Designing a minibinder against a bacterial BolA family transcriptional regulator

Target sequence: MNYVHKIDKLLRECFEPIFLEVIDESELHRGHTGFKEGTQTHFKILISAKIFEKMPRVARERAIHKALGSSIMQDIHALSIKFQ

Starting binder sequence: GLSPEEIAEILSKDFLKELKKFIKKNGGVFDEKKNREAYAEILFKLIEKHGLGDKVKNAYALYKEVMDIVKSQ

This is the structural model for those sequences.
């Protein structure tokens, strides 16, 4: 299972999103620190969920970090989150 | 408004202080990759404490910038 699928599954389980798209942007960072050929290291998350509507942005980002957990966060070099 | 760089500078001193306390309590070994989620949690708490939650557009990018600042210390 690749990280795109793993992240997608975790976020659906934790937040029941109205909209979710997990994008591997690793190829856009070829040649930069943290890039590793054949791995997924740079991600963009587009997400909307009812639970986020009453949260400040930092709280939403904190909740996503918690849902991904230490194992996944160890392998992510960049994470960008767009709330819809 | 505050730039991401200005926010990182504001938070870096307190982040280093809290990071040192966390490392000391947890075996004394700095390991950013292994502890990334826990170190990032330190920053999330500081963002809330300083009332900067509405100024931060990408908390993970801010974490990496603050971490780079403190690693240069």
């Amino acid at each position: 299972m690749n990280y795109v699928h793993k992240i997608d599954k975790l976020l659906r389980e934790c937040f029941e999103p109205i909209f979710l798209e997990v994008i591997d942007e690793s190829e856009l960072h070829r040649g930069h620190t943290g890039f590793k050929e054949g791995t997924q290291t740079h991600f963009k998350i587009l997400i909307s969920a009812k639970i986020f509507e009453k949260m400040p942005r930092v709280a939403r980002e904190r909740a996503i970090h918690k849902a991904l957990g230490s194992s996944i966060m160890q392998d992510i070099h960049a994470l960008s989150i767009k709330f819809q | 408004g505050l730039s991401p760089e200005e926010i990182a500078e504001i938070l870096s001193k307190d982040f280093l202080k809290e990071l040192k306390k966390f490392i000391k309590k947890n075996g004394g070994v700095f390991d950013e990759k292994k502890n990334r989620e826990a170190y990032a949690e330190i920053l999330f708490k500081l963002i809330e404490k300083h009332g900067l939650g509405d100024k931060v557009k990408n908390a993970y990018a801010l974490y990496k910038e603050v971490m780079d600042i403190v690693k240069s210390q």

All structures and binding outcomes here are computed predictions, and none comes from an experiment.

Problem 1. The first trial mutates the binder with A40->Q, F44->Q and I47->W, all in helix 2. A40 grazes target H65, F44 rests against target V58, E61, R62 and H65, and I47 touches target V58. What happens?

Solution. Predicted binding is greatly reduced, and the starting design remains the running best. No reliable complex emerges, perhaps because polar glutamine cannot replace the broad phenyl ring, although the other mutations may contribute.

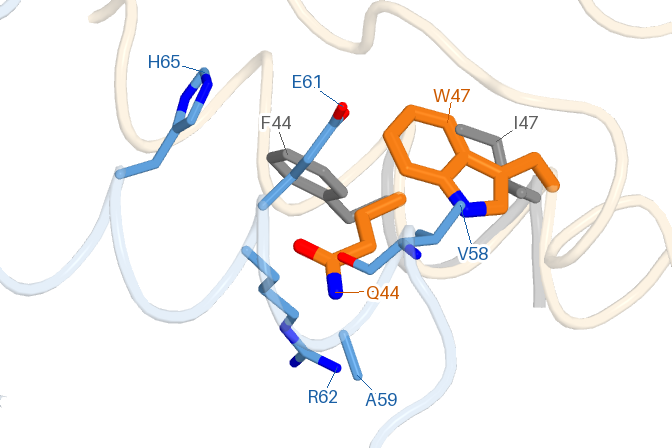
F44->Q and I47->W on the earlier pose near target V58, R62 and H65, with old side chains gray, new ones orange and target residues blue. The close-ups each come from a single predicted structure, whose polar contacts are dashed; only those that persist from model to model count as bonds in the text.

Problem 2. Binder loop residue K34 brushes target Q74, and E48 in helix 2 forms a salt bridge with target R62. How do K34->E and E48->Y fare?

Solution. The variant is expected to be a much weaker binder. Its placement is uncertain, and losing the negative charge beside target R62 is a plausible cause.

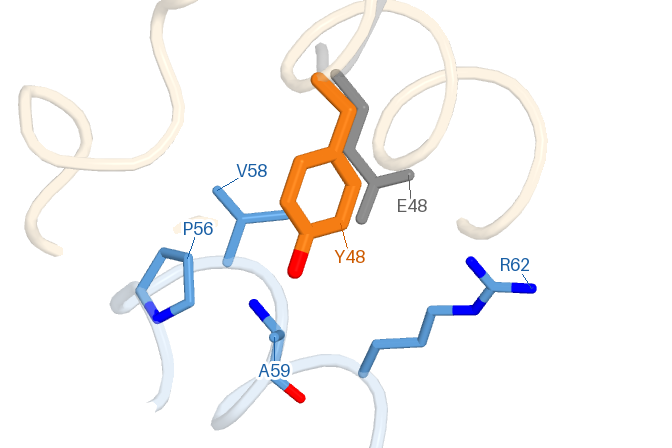
E48->Y beside target V58 and R62.

Problem 3. Binder K25 in helix 1 has no lasting target contact. Y60 in helix 3 lies against target H65, M73, H77, A78 and L79 and hydrogen bonds to the target's I76 backbone. What follows from K25->E and Y60->F?

Solution. Predicted binding is greatly improved, and both mutations enter the running best. F60 keeps the same neighbors, now packing against target I76 without the hydrogen bond. Elsewhere, binder E32 reaches target Q74, K33 pairs with target D75, and R36 trades bonds to the target's Q74 and I76 backbones for one to target S70. The largely nonpolar pocket probably prefers a ring without a hydroxyl, though neither mutation is tested alone.

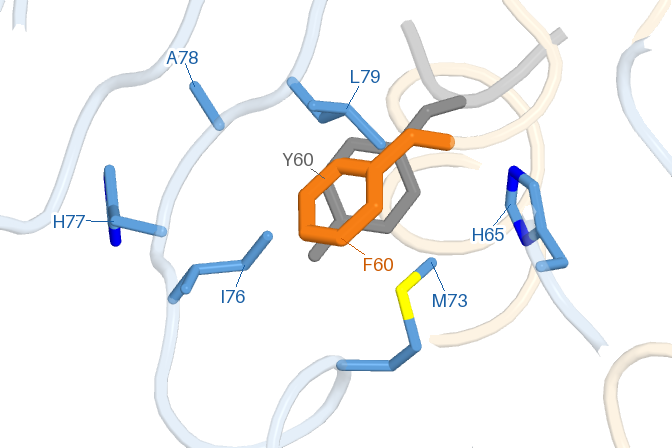
Y60->F among target H65, M73, I76 and L79.

Problem 4. In helix 2, binder E37 touches target K66 and has a backbone hydrogen bond with target S70, while loop residue K55 has no regular partner. What do E37->S and K55->R do?

Solution. They sharply reduce predicted binding. S37 only skims target S70 and M73, R55 finds no partner, and binder K33 loses its salt bridge. Shortening residue 37 without compensating nearby may be costly, but the arginine could also be responsible.

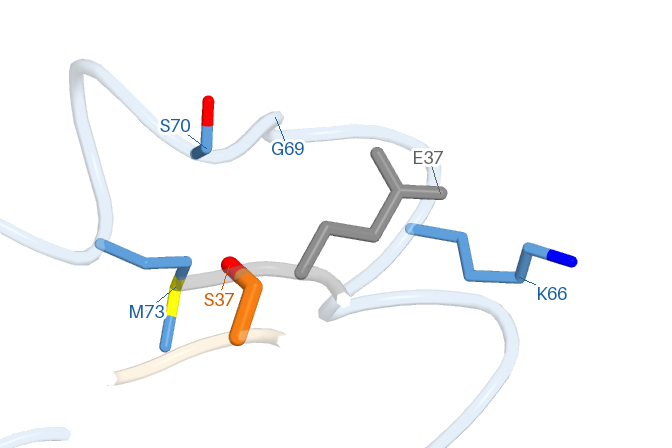
E37->S near target K66, S70 and M73.

Problem 5. Binder F44 covers target V58, E61, R62 and H65, and loop residue G53 hardly reaches target V58. How does F44->Y with G53->M compare?

Solution. A weaker binder is expected. Y44 hydrogen bonds to target H65 but no longer packs against it or target E61, while M53 leans on target V58. The added contacts apparently do not repay the altered ring packing.

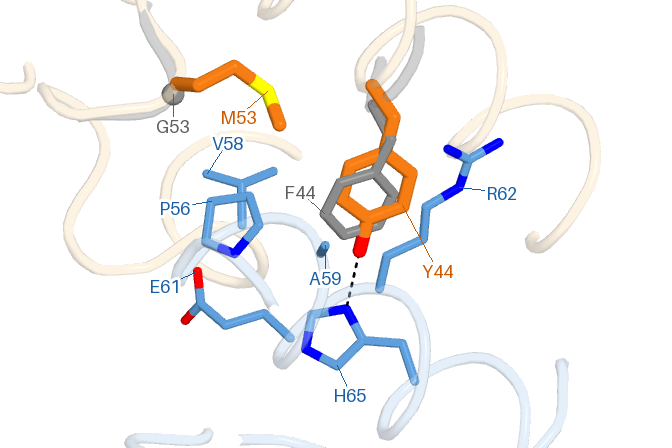
F44->Y and G53->M around target V58, R62 and H65.

Problem 6. E37->H replaces the binder glutamate beside target K66 and S70, and F44->D replaces the ring lying between target V58 and H65. What is the effect?

Solution. Predicted binding falls steeply, and no dependable bound arrangement is found. Aspartate probably sacrifices nonpolar packing while bringing a like charge close to target E61.

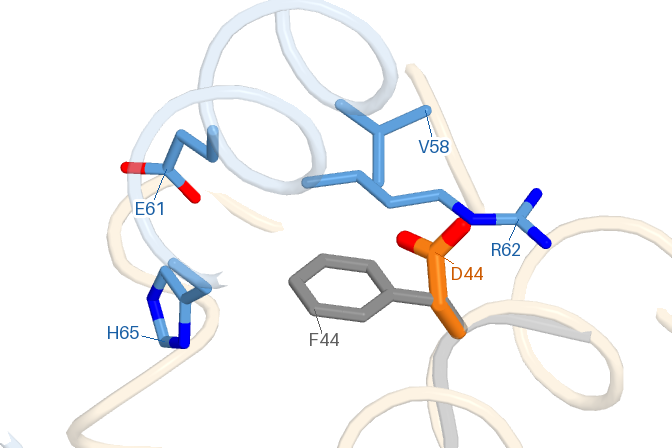
F44->D on the earlier pose, near target V58, E61, R62 and H65.

Problem 7. Binder loop residue K33 pairs with target D75, E41 in helix 2 pairs with target R62, and F60 fills the pocket around target M73 and L79. What comes of K33->W, E41->I and F60->K?

Solution. This is expected to be a far weaker binder, with no convincing fit to the target. Removing salt bridges and placing a charge in a greasy pocket could each be to blame.

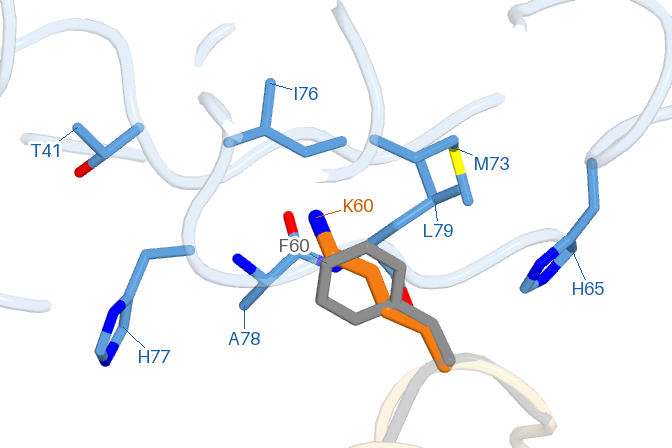
F60->K on the earlier pose, among target H65, M73, I76 and L79.

Problem 8. In the binder loop before helix 3, V56 lightly touches target R57 and E61, and K57 makes a backbone hydrogen bond with target R57. Do V56->A and K57->R matter?

Solution. Predicted binding is greatly reduced, and the binder cannot be placed reliably. The earlier contacts do not explain so large an effect from such mild mutations.

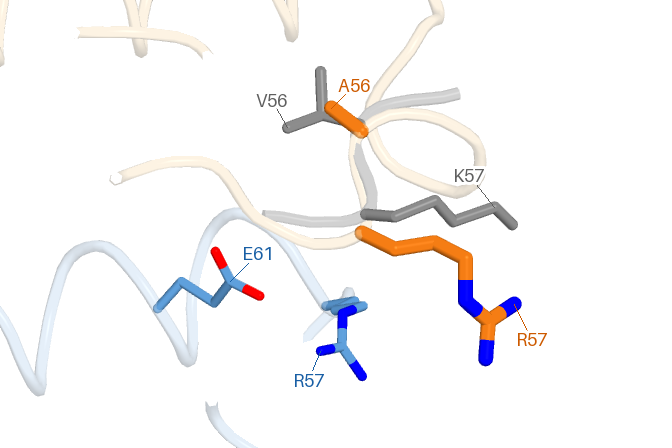
Binder V56->A and K57->R beside target R57 and E61.

Problem 9. Binder loop residue E32 touches target Q74, R36 in helix 2 engages target S70, M73 and Q74, and V56 grazes target R57 and E61. What about E32->Q, R36->P and V56->I?

Solution. The result is expected to bind much more weakly, and its position on the target is unresolved. Proline is a likely culprit, since it removes arginine's reach and can distort a helix.

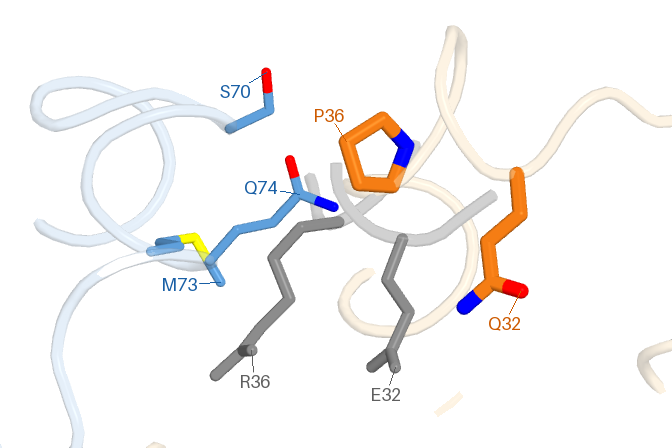
R36->P and E32->Q near target S70, M73 and Q74.

Problem 10. Along binder helix 2, E37 contacts target K66 and S70, A40 has no consistent partner, and K45 just reaches target R62. How do E37->S, A40->L and K45->D perform?

Solution. Predicted binding is improved, and all three mutations join the running best. S37 sits against target S70, L40 packs against target H65, and D45 forms a salt bridge with target R62. Binder R36 also regains its bond to the target's Q74 backbone. Because E37->S also appears in the losing trial 4, the gain more likely comes from the added leucine surface, the charge reversal, or both.

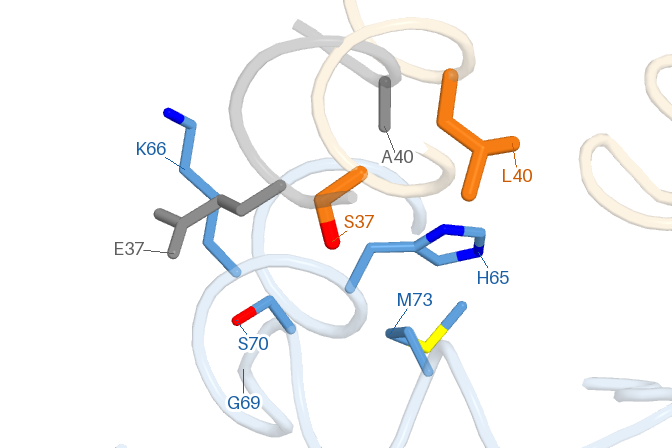
E37->S and A40->L near target H65, K66 and S70.

Problem 11. Binder E41 now bridges target R62 and K66, F44 retains its patch around target H65, and K64 in helix 3 bonds to the target's H77 backbone. What results from E41->D, F44->L and K64->D?

Solution. There is a large drop in predicted binding. D41 keeps only target R62, L44 misses target H65, D64 scarcely meets target H77, and binder R36 loses hydrogen bonds. The shorter side chains seem unable to span the same gaps.

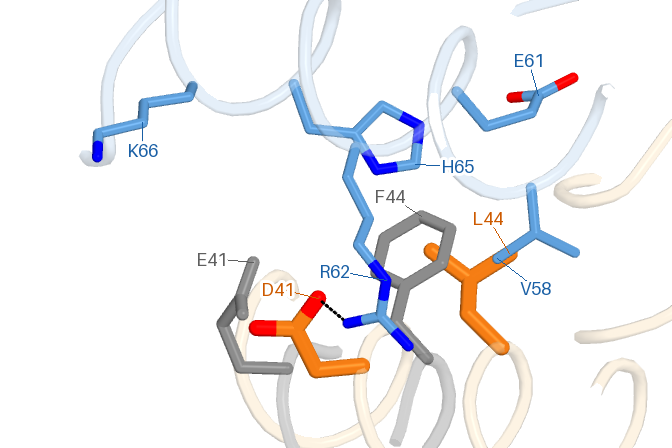
F44->L and E41->D facing target R62, H65 and K66.

Problem 12. Binder F44 spans target V58, E61, R62 and H65, and its neighbor D45 pairs with target R62. Where do F44->N and D45->Y lead?

Solution. They give what is expected to be a much weaker binder, without a trustworthy model of the complex. Giving up ring packing and a charge pair together probably undermines this patch.

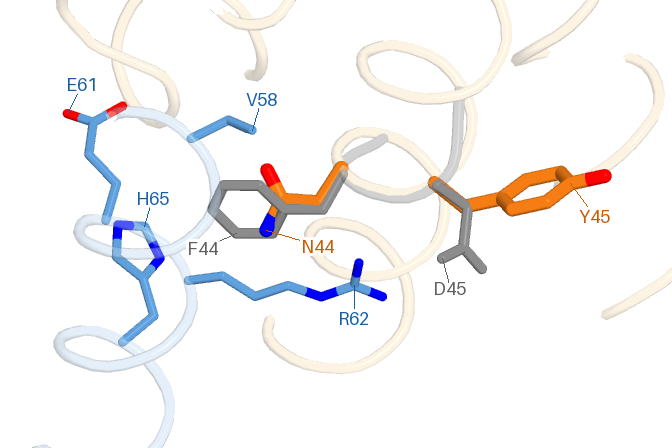
F44->N and D45->Y on the earlier pose, by target V58, R62 and H65.

Problem 13. Binder F44 and E48 both meet target R62, through packing and a salt bridge respectively, and binder K57 has its backbone bond with target R57. What do F44->A, E48->K and K57->N change?

Solution. Predicted binding is severely reduced, with no clear docking position. Alanine presumably leaves a gap, and lysine at position 48 may repel target R62.

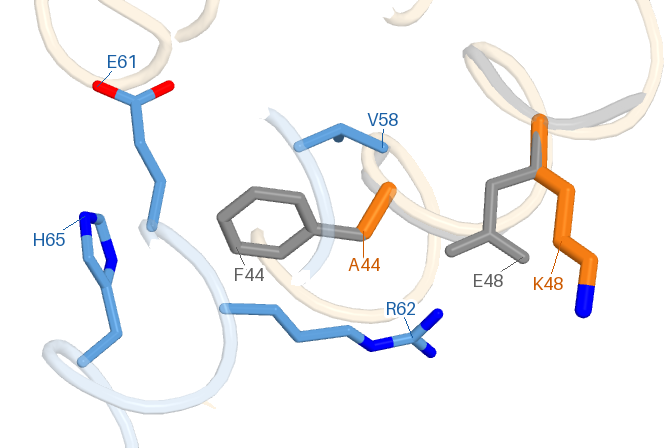
F44->A and E48->K on the earlier pose, by target V58, R62 and H65.

Problem 14. Binder S37 rests on target S70, while E41 pairs with target R62 and K66. How does the design respond to S37->K and E41->Q?

Solution. It is expected to become a far weaker binder. K37 only brushes target S70, and Q41 offers a hydrogen bond to target R62 in place of the salt bridges. A more positive helix probably suits this basic surface poorly.

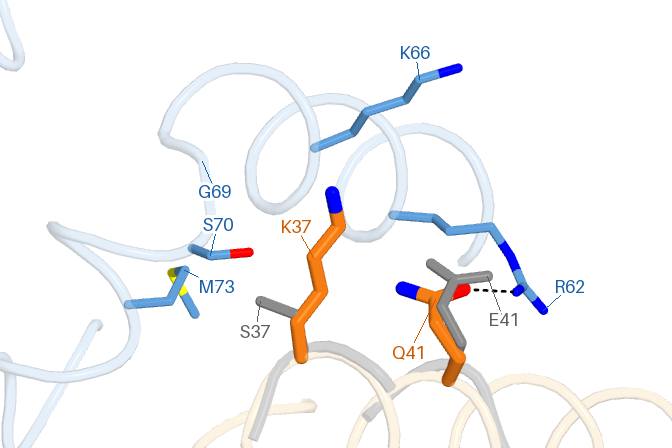
E41->Q and S37->K opposite target R62, K66 and S70.

Problem 15. Binder S37 touches target S70, and L40 touches target H65. What happens with S37->D and L40->F?

Solution. Predicted binding is reduced. D37 still meets target S70, and F40 reaches target H65 and M73. However, binder R36 lets go of target Q74, and binder F60 of target H65, suggesting that the bulkier ring displaces useful neighbors.

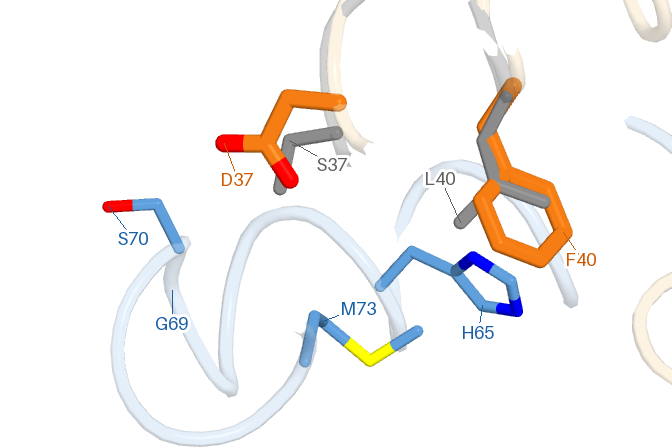
S37->D and L40->F near target H65, S70 and M73.

Problem 16. Binder L40 lies against target H65, whereas K71 in helix 3 makes no persistent contact. What is the outcome of L40->I and K71->L?

Solution. Predicted binding is essentially unchanged, so the running best is kept. I40 preserves the contact with target H65, and L71 gains none. Either aliphatic side chain appears adequate at position 40.

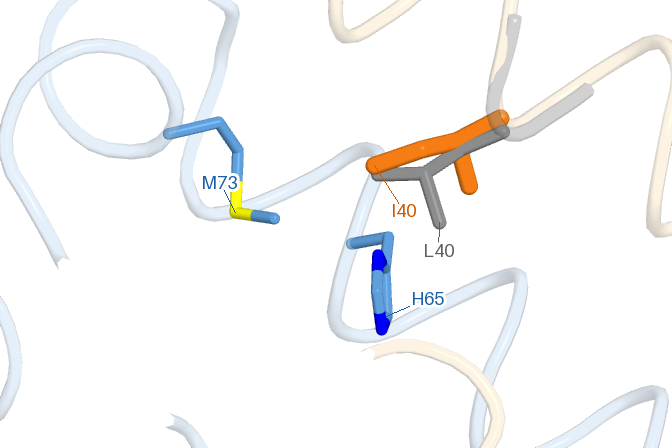
L40->I beside target H65 and M73.

Problem 17. Binder E41 bridges target R62 and K66, K57 bonds with target R57, and F60 occupies the pocket lined by target H65, M73 and I76 through L79. How do E41->D, K57->L and F60->I fare?

Solution. A much weaker binder is expected. L57 keeps the backbone bond and adds packing against target R57, but D41 loses target K66 and I60 reaches only target H65. An underfilled pocket and a shortened acid are the likely costs.

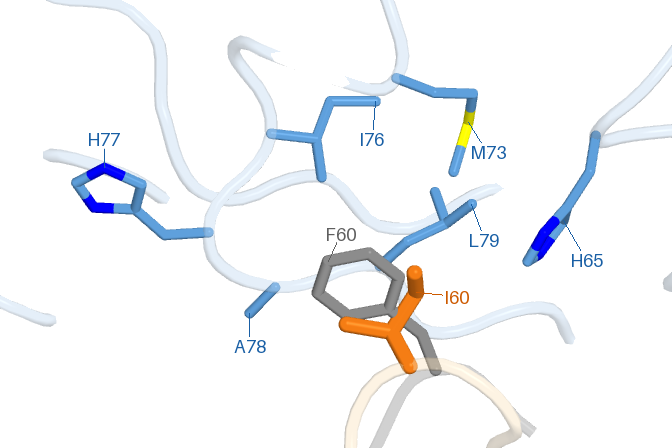
F60->I among target H65, M73, I76 and L79.

Problem 18. Binder F44 packs across target V58, E61, R62 and H65, while V56 skims target R57 and E61. What follows from F44->M and V56->Y?

Solution. Predicted binding is reduced. M44 keeps the patch except for target E61, and Y56 adds packing and hydrogen bonds at target V58 and E61, but binder N58 loses its bond to the target's L79 backbone. Flexible methionine may be only a partial substitute for the ring, or the altered loop contacts may carry a cost.

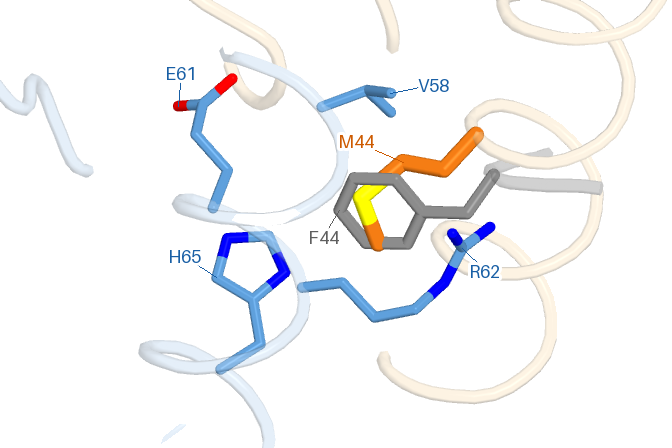
F44->M against target V58, E61, R62 and H65.

Problem 19. Binder R36 bonds to the backbone of target M73, Q74 and I76, E41 pairs with target R62 and K66, and F60 sits in the pocket by target L79. What do R36->T, E41->R and F60->H bring?

Solution. Predicted binding drops greatly. T36 contacts target S70, M73 and Q74 without arginine's set of backbone bonds, R41 hardly meets target R62, and H60 loses target H77. Charge repulsion and a more polar ring in the pocket plausibly add to the loss of the arginine.

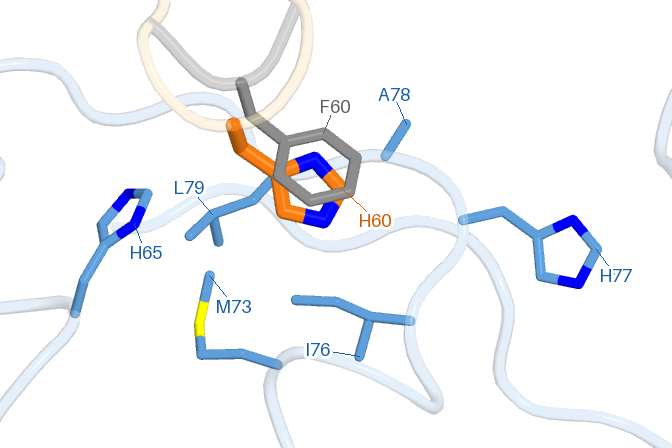
F60->H among target H65, M73, H77 and L79.

The best design overall comes from trial 10 and carries K25->E, E37->S, A40->L, K45->D and Y60->F. It is expected to be a much stronger binder than the starting design, and its interface is modelled with confidence.

Final binder sequence: GLSPEEIAEILSKDFLKELKKFIKENGGVFDEKKNRSAYLEILFDLIEKHGLGDKVKNAFALYKEVMDIVKSQ

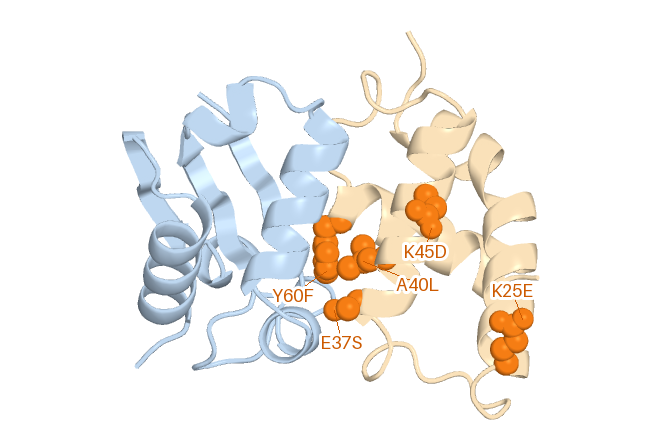
The final complex, with the target pale blue, the binder pale orange and side chains that differ from the start as orange spheres.

The predictions favor a binder with two phenylalanines: F44 across target V58, E61, R62 and H65, and F60 in the pocket formed by target H65, M73 and I76 through L79. They also favor acids at binder positions 41, 45 and 48 around target R62, with glutamate at 41 long enough to reach target K66 too. Binder R36 supplies hydrogen bonds to the target backbone, a small serine fits at 37 in this setting, and leucine or isoleucine at 40 covers target H65.

Variants rank lower in the predictions when they replace either phenylalanine, remove or reverse the negative charges facing target R62, put a bulky ring at 40, replace binder R36, or alter binder loop residues 56 and 57. Since the mutations always come in groups, these preferences for individual positions remain inferences.